Editing a minibinder against a Hyphomicrobiales type III secretion protein

The target is a type III secretion protein from Hyphomicrobiales, possibly a single domain of it.

Target sequence: MRDFSQIVALRQRRLDRMVKAESAEKAAVAQADQACEAAQKAIDDYLEETRTLEIDLLTALLNKRVSVNDLLAVEETLEKTKQKAQELADRREACRTRLAEARERARIVRRERVRSALKLNKSEHIESHLLDERRKAETRAEDAALDEFSEQMAARACGGGGHDT

Starting binder: DDDDKEKFLEAYADELKSLIILQKQKEKLLKNIKKRNKDDDDDEEDKEAIKHLEKLAKRRIKETKKLAEKLKKKIEEAAD

Here is the predicted structure of the unmutated complex.
């Protein structure tokens, strides 16, 4: 009734909150996506930098007299390279997990925003209908008042000049 | 979504391609190590070091094969 515009206003405020929440979640997804891209680039760059390291180290041993200390040093270097690559891969997987979680939260909030928008749209349609019915009633009242006024004016003219020729 | 899945598969396929190339390079290196290991002109101490080098190269090749197989499985799982 007279409180229906308050319902529309309430639903507008809820939609505004959901739009803001969705924007925040989209920003969180973008940040998580950038972190995933940075993690992927880090492992790609490291693998490219070390792609030939093992071949070069072992080839160098073939070209000279080889000692046990030389082998131990090469093996230590290769183990450290392997450990670093694993660390970067673990960071990449952690970033991928965080991205998937951010996307799920964003999907949930988007669904809430869509639902809020549909509820507001339905309320706005009802409000528009109610305002239109009010305008039709006001127009009928104005027409009735004009008809009554015209009858009064005709009665005055008829009563005051009814036998003039 | 489908675009993210395709990007993921492309990255894994590129990584697998790089591992296969590296494996071929390591197998060529192993051939050279085996050739030197057959050289009778090396002294006894050098021969022992080259035997250890061959063993190390074989181990590294096996590790690269394991990584490639693991990555193949990830690609197959993602494609399903």
């Amino acid at each position: 009734m007279r409180d229906f515009s308050q319902i529309v206003a309430l639903r507008q405020r809820r939609l505004d909150r959901m739009v803001k929440a969705e924007s925040a979640e989209k920003a969180a997804v973008a940040q998580a996506d950038q972190a995933c891209e940075a993690a992927q680039k880090a492992i790609d760059d490291y693998l490219e930098e070390t792609r030939t390291l093992e071949i070069d180290l072992l080839t160098a041993l073939l070209n000279k007299r080889v000692s046990v200390n030389d082998l131990l040093a090469v093996e230590e270097t290769l183990e450290k390279t392997k450990q670093k690559a694993q660390e970067l891969a673990d960071r990449r997987e952690a970033c991928r997990t965080r991205l998937a979680e951010a996307r799920e939260r964003a999907r949930i909030v988007r669904r809430e925003r869509v639902r809020s928008a549909l509820k507001l749209n339905k309320s706005e349609h009802i409000e528009s209908h109610l305002l239109d019915e009010r305008r039709k009633a006001e127009t009928r009242a104005e027409d009735a008042a004009l008809d009554e006024f015209s009858e009064q004016m005709a009665a005055r003219a008829c009563g005051g000049g009814g036998h003039d020729t | 979504d489908d675009d993210d899945k395709e990007k993921f598969l492309e990255a894994y396929a590129d990584e697998l391609k790089s591992l296969i190339i590296l494996q071929k390079q390591k197998e060529k290196l192993l051939k050279n190590i085996k050739k030197r290991n057959k050289d009778d002109d090396d002294d006894e101490e050098d021969k022992e070091a080259i035997k250890h080098l061959e063993k190390l190269a074989k181990r590294r090749i096996k590790e690269t094969k394991k990584l490639a197989e693991k990555l193949k499985k990830k690609i197959e799982e993602a494609a399903d």

Every structure and binding effect here comes from computational prediction, not measurement.

The first design, K26A/L53I, is predicted to bind far worse than the starting binder, our initial baseline. Binder K26, in helix 1, forms a salt bridge with target E54 and touches I55, while L53, in helix 2, nestles against target L61, L62 and L71. Alanine drops the charge and isoleucine reshapes a hydrophobic contact, but the new complex is too uncertain to show which matters.

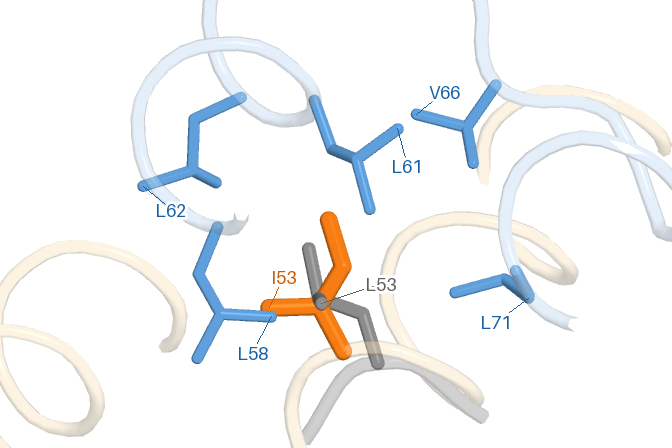
L53I overlaid on the baseline pose near target L61, L62 and L71, with the old side chain gray, the new one orange and the target's residues blue. Dashes in these pictures mark polar contacts in a single prediction; the description keeps to bonds found in a majority of the models.

I33A/I50V comes out far behind in the prediction, with no dependable docking. Binder I33 rests on target L62, and I50 grazes target V66. Both edits shrink side chains, plausibly leaving this hydrophobic patch poorly covered.

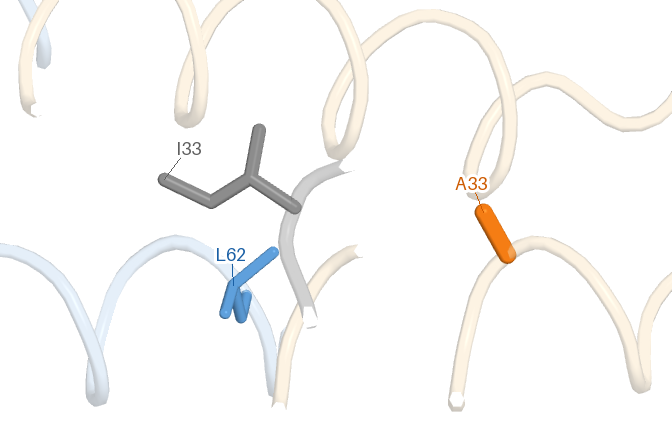
I33A overlaid on the baseline pose beside target L62.

I33W/L56K is predicted to impair binding severely. It puts a bulky ring where I33 meets target L62, and a charge where helix 2's L56 lies against target E75. The binder cannot be placed reliably, so crowding at L62 is only a guess.

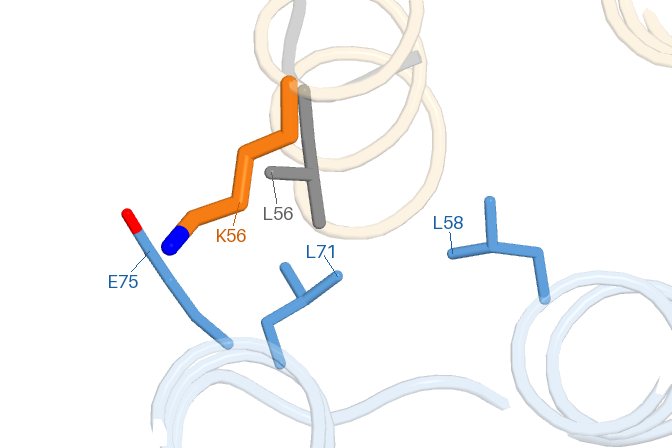
L56K overlaid on the baseline pose near target L58, L71 and E75.

Q25F/D46E is predicted to bind much worse, also without a trustworthy placement. In the baseline, Q25 leans on target I55, and D46 hydrogen-bonds to the backbone of V66 in the target's loop. Either the added ring or the longer acid could be responsible.

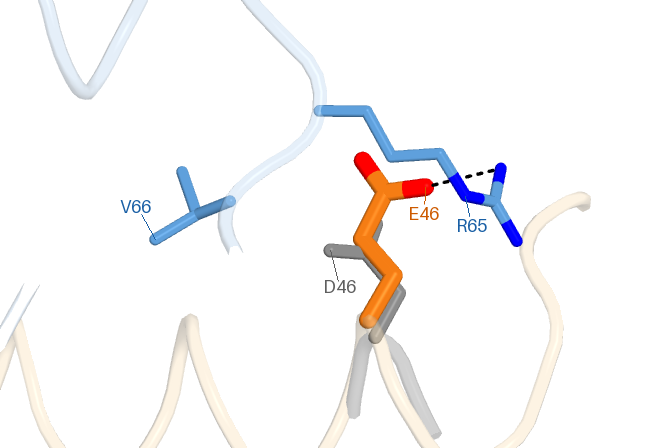
D46E with target R65 and V66.

D46Q alone is predicted to improve binding and becomes the baseline. Glutamine keeps the hydrogen bond to target V66 and also lies against R65 and V66, while binder R36 gains a hydrogen bond to the target's L61 backbone. A longer, neutral side chain seems to fit this loop more closely than aspartate.

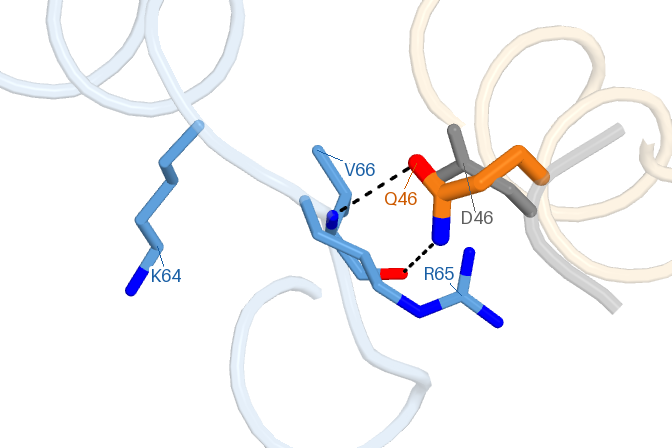
D46Q with target K64, R65 and V66.

K7R/E45D/I50F comes out ahead in the prediction, and all three edits carry forward. In helix 1, K7 has no persistent partner in the baseline, whereas arginine bridges to target D33 and E37, despite the like charge of R103 nearby. F50 covers target L62 and V66, where isoleucine only brushed V66. These gains presumably outweigh the losses: D45 gives up E45's salt bridge with target R65, binder R36 loses its L61 bond, and Q46 no longer nestles against V66.

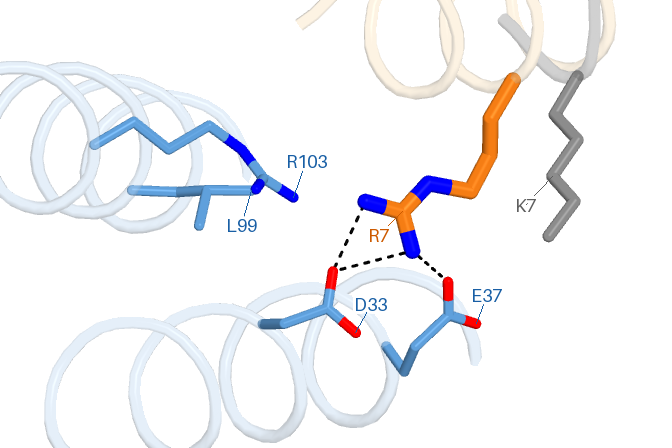
K7R with target D33, E37, L99 and R103.

R7H/Q46W is predicted to bind far worse. Histidine is shorter than arginine and mostly neutral, a poor substitute opposite target D33 and E37. Tryptophan replaces the slim amide bonded to the target's V66 backbone. Both are plausible costs, though no credible complex emerges to separate them.

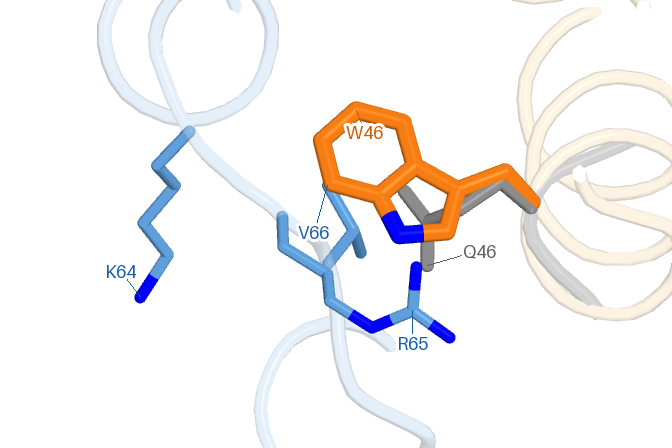
Q46W overlaid on the baseline pose near target K64, R65 and V66.

With E15L/L53Y, the design falls far behind in the prediction and its placement is uncertain. Leucine cannot keep the salt bridge from helix 1's E15 to target R92, and tyrosine may be too large and polar for L53's spot against target L61 and L71.

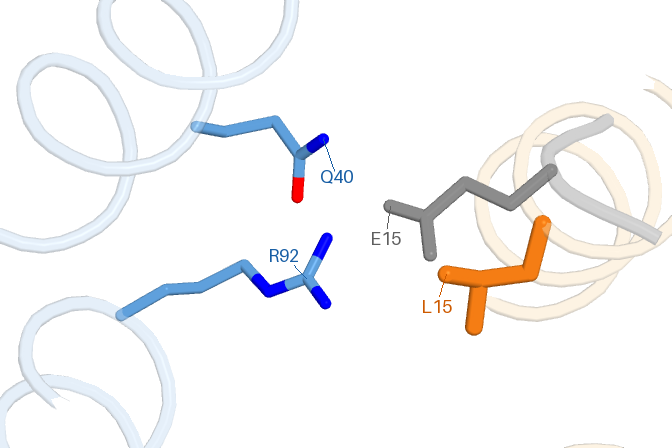
E15L overlaid on the baseline pose near target Q40 and R92.

F8I/L22I/R59Q is predicted to impair binding. I22 sits closer to target R51 than leucine does, but I8 loses the contact F8 makes with target R96, and Q59 loses R59's faint touch on target E75. The binder's R7 salt bridge to E37 and Y12 hydrogen bond to E93 also vanish, suggesting that this end of helix 1 loosens.

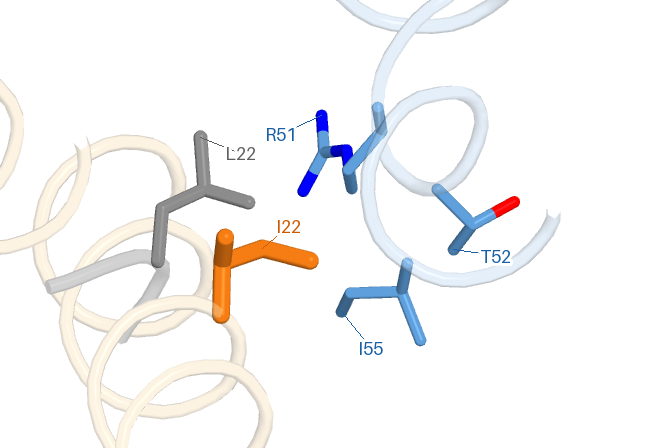
L22I with target R51, T52 and I55.

A11D/A78L is predicted to bind better, and both edits join the baseline. In helix 1, A11 only skims target Q40 and R96; aspartate settles against Q40 and forms a salt bridge with R96. Binder Y12 also gains contact with target R92. Binder position 78 has no lasting contact before or after, so the new charge pair is the likelier cause, although it is not tested alone.

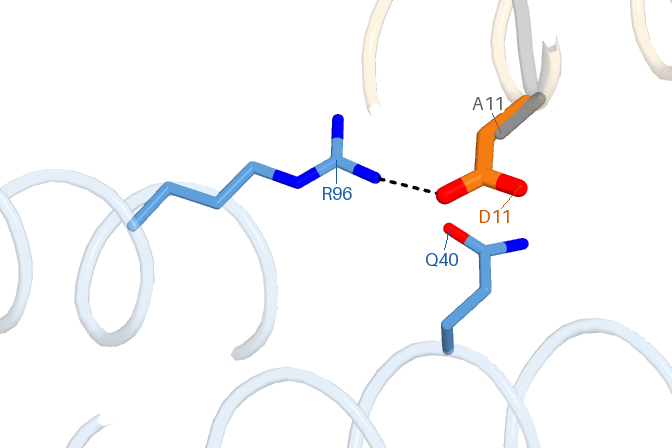
A11D with target Q40 and R96.

Y12H/A49T/E63K comes out well behind in the prediction, a large drop. Y12 lies across target R92, E93 and R96, hydrogen-bonding to the latter two, and histidine keeps none of this. In helix 2, E63K turns a salt bridge with target K82 into a meeting of like charges. Binder D1 also loses target R103. T49 adds target L71 to alanine's V66 contact, and binder L22 and L29 gain contacts, apparently too little to compensate.

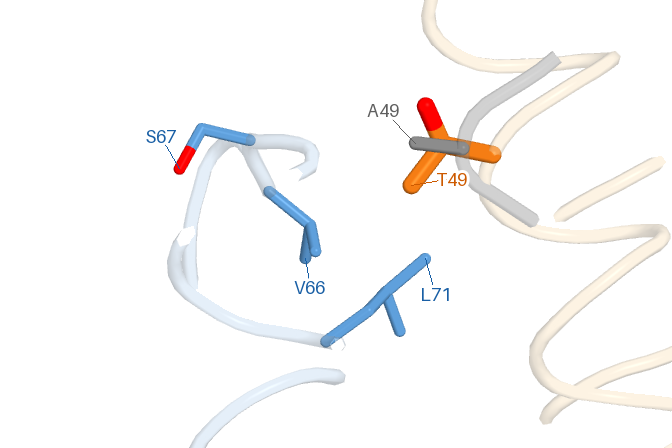
A49T with target V66, S67 and L71.

D1N/S18G leaves predicted binding about the same, so the baseline stays. At the binder's tip, N1 still touches target R103 but loses the salt bridge, perhaps cheaply because binder D4 also pairs with R103. Position 18 has no stable contact as serine or glycine.

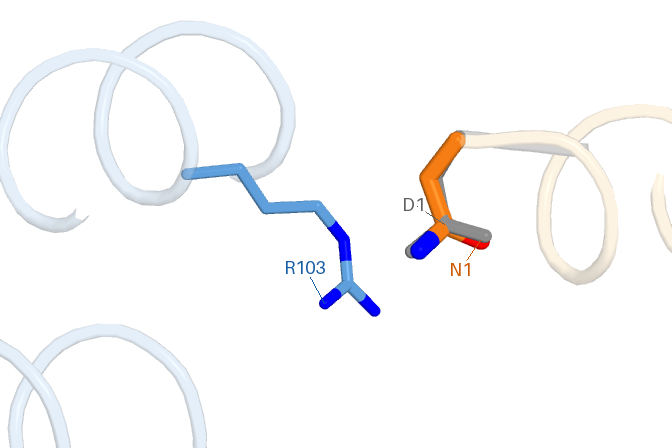
D1N with target R103.

R36K comes out level in the prediction and is not kept. R36, late in helix 1, hydrogen-bonds to the backbone of target L62 and K64. Lysine retains the L62 bond and still rests against that residue, so the K64 bond looks dispensable.

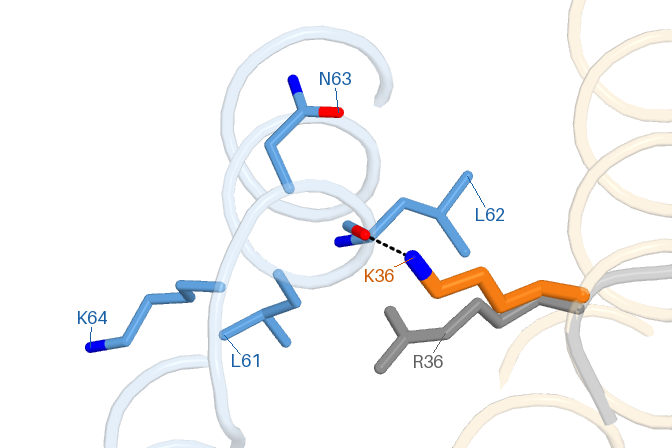
R36K with target L61, L62, N63 and K64.

L56K, this time alone, is predicted to bind worse. Lysine might seem a natural partner for target E75, but it forms no salt bridge, only brushing the residue that leucine lies against, and the binder docks differently. Leucine's nonpolar shape probably matters more here than an opposite charge.

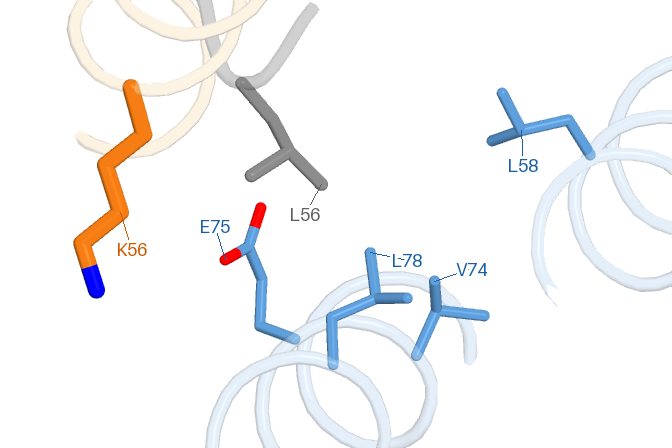
L56K with target L58, V74, E75 and L78.

K26L/D43E makes little difference to predicted binding and is not adopted. L26 trades the salt bridge with target E54 for contact with I55, while binder I21 and L22 gain contact with target R51, and L22 with I55. Binder L29 loses I55, and R36 loses its backbone bonds. In the binder's loop, E43 preserves the salt bridge with target R65. The gains and losses may simply cancel.

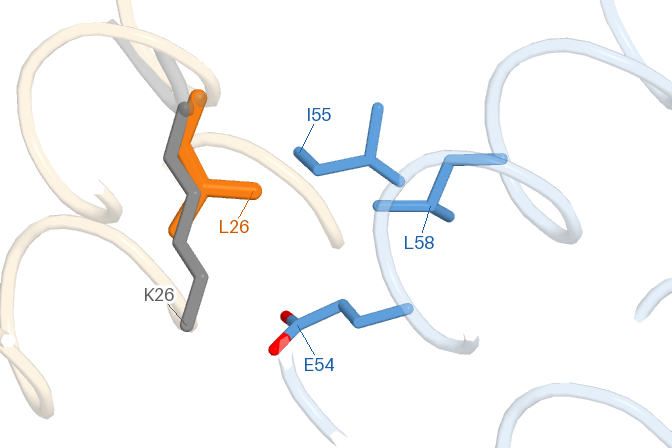
K26L with target E54, I55 and L58.

A49N/A68E is predicted to bind about as well as the baseline, which stands. Where alanine rests on target V66, asparagine hydrogen-bonds to its backbone and reaches L71. Binder Q46 regains its fit against V66, but R36 loses both backbone bonds, possibly offsetting the gains. Position 68 has no regular target contact either way.

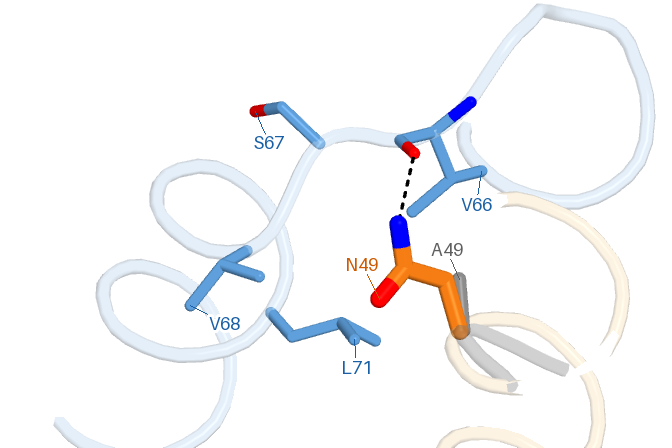
A49N with target V66, S67, V68 and L71.

D1N/N32K/A49N also ties in the prediction and is not carried forward. N49 makes the same new contacts, and R36 again loses its bonds, hinting at a trade-off around the target's loop. N1 gives up the salt bridge with target R103, and helix 1's position 32 only grazes target L62 as either residue.

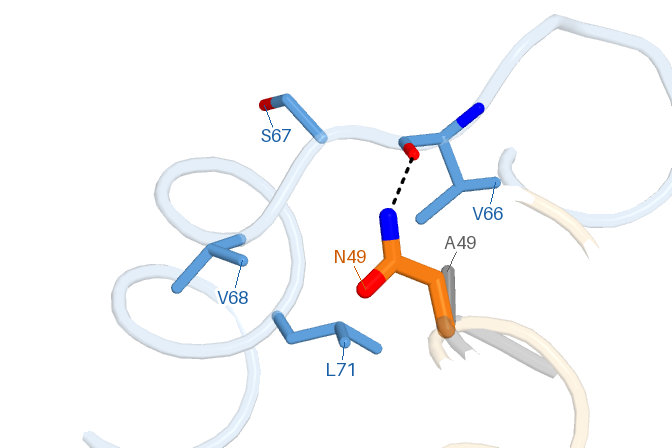
A49N with target V66, S67, V68 and L71, here in the D1N/N32K/A49N design.

The best design overall carries K7R/A11D/E45D/D46Q/I50F/A78L. It is predicted to bind far better than the start, with a confidently modelled interface.

Final binder: DDDDKERFLEDYADELKSLIILQKQKEKLLKNIKKRNKDDDDDEDQKEAFKHLEKLAKRRIKETKKLAEKLKKKIEELAD

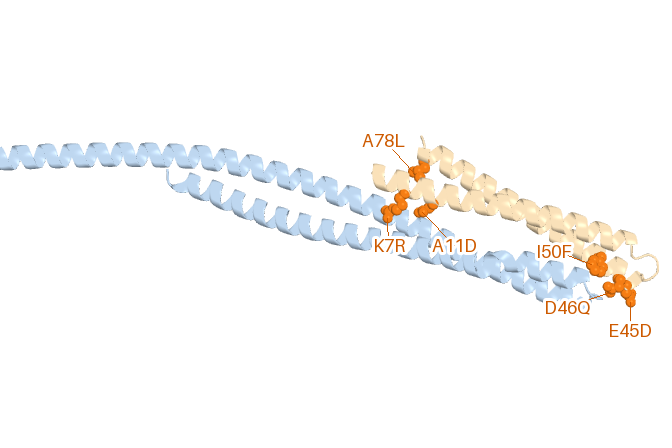
The final complex, with the target pale blue, the binder pale orange and side chains that differ from the start as orange spheres.

The predictions favor a binder that covers the target's hydrophobic patch at L61, L62, V66 and L71 with I33, F50 and L53, and keeps leucine at 56 against target E75. Beside the target's loop they favor glutamine at 46, where a neutral side chain can both bond to the backbone and fit closely.

Along helix 1, they favor matching charges and aromatic cover: arginine at 7 for target D33 and E37, acids at 11 and 15 for target R96 and R92, and F8 and Y12 against target R96. In helix 2, an acid at 63 complements target K82. Most of this rests on combined edits, so individual contributions are inferred. Positions 1, 26, 36, 43 and 49 tolerate some substitutions with little predicted change.

The clearest edit to avoid is lysine at 56. Designs that replace I33, L53 or the two helix 1 aromatics, put histidine at 7, put tryptophan or glutamate at 46, or reverse the charge at 63 are also predicted to bind worse, though always with other edits present.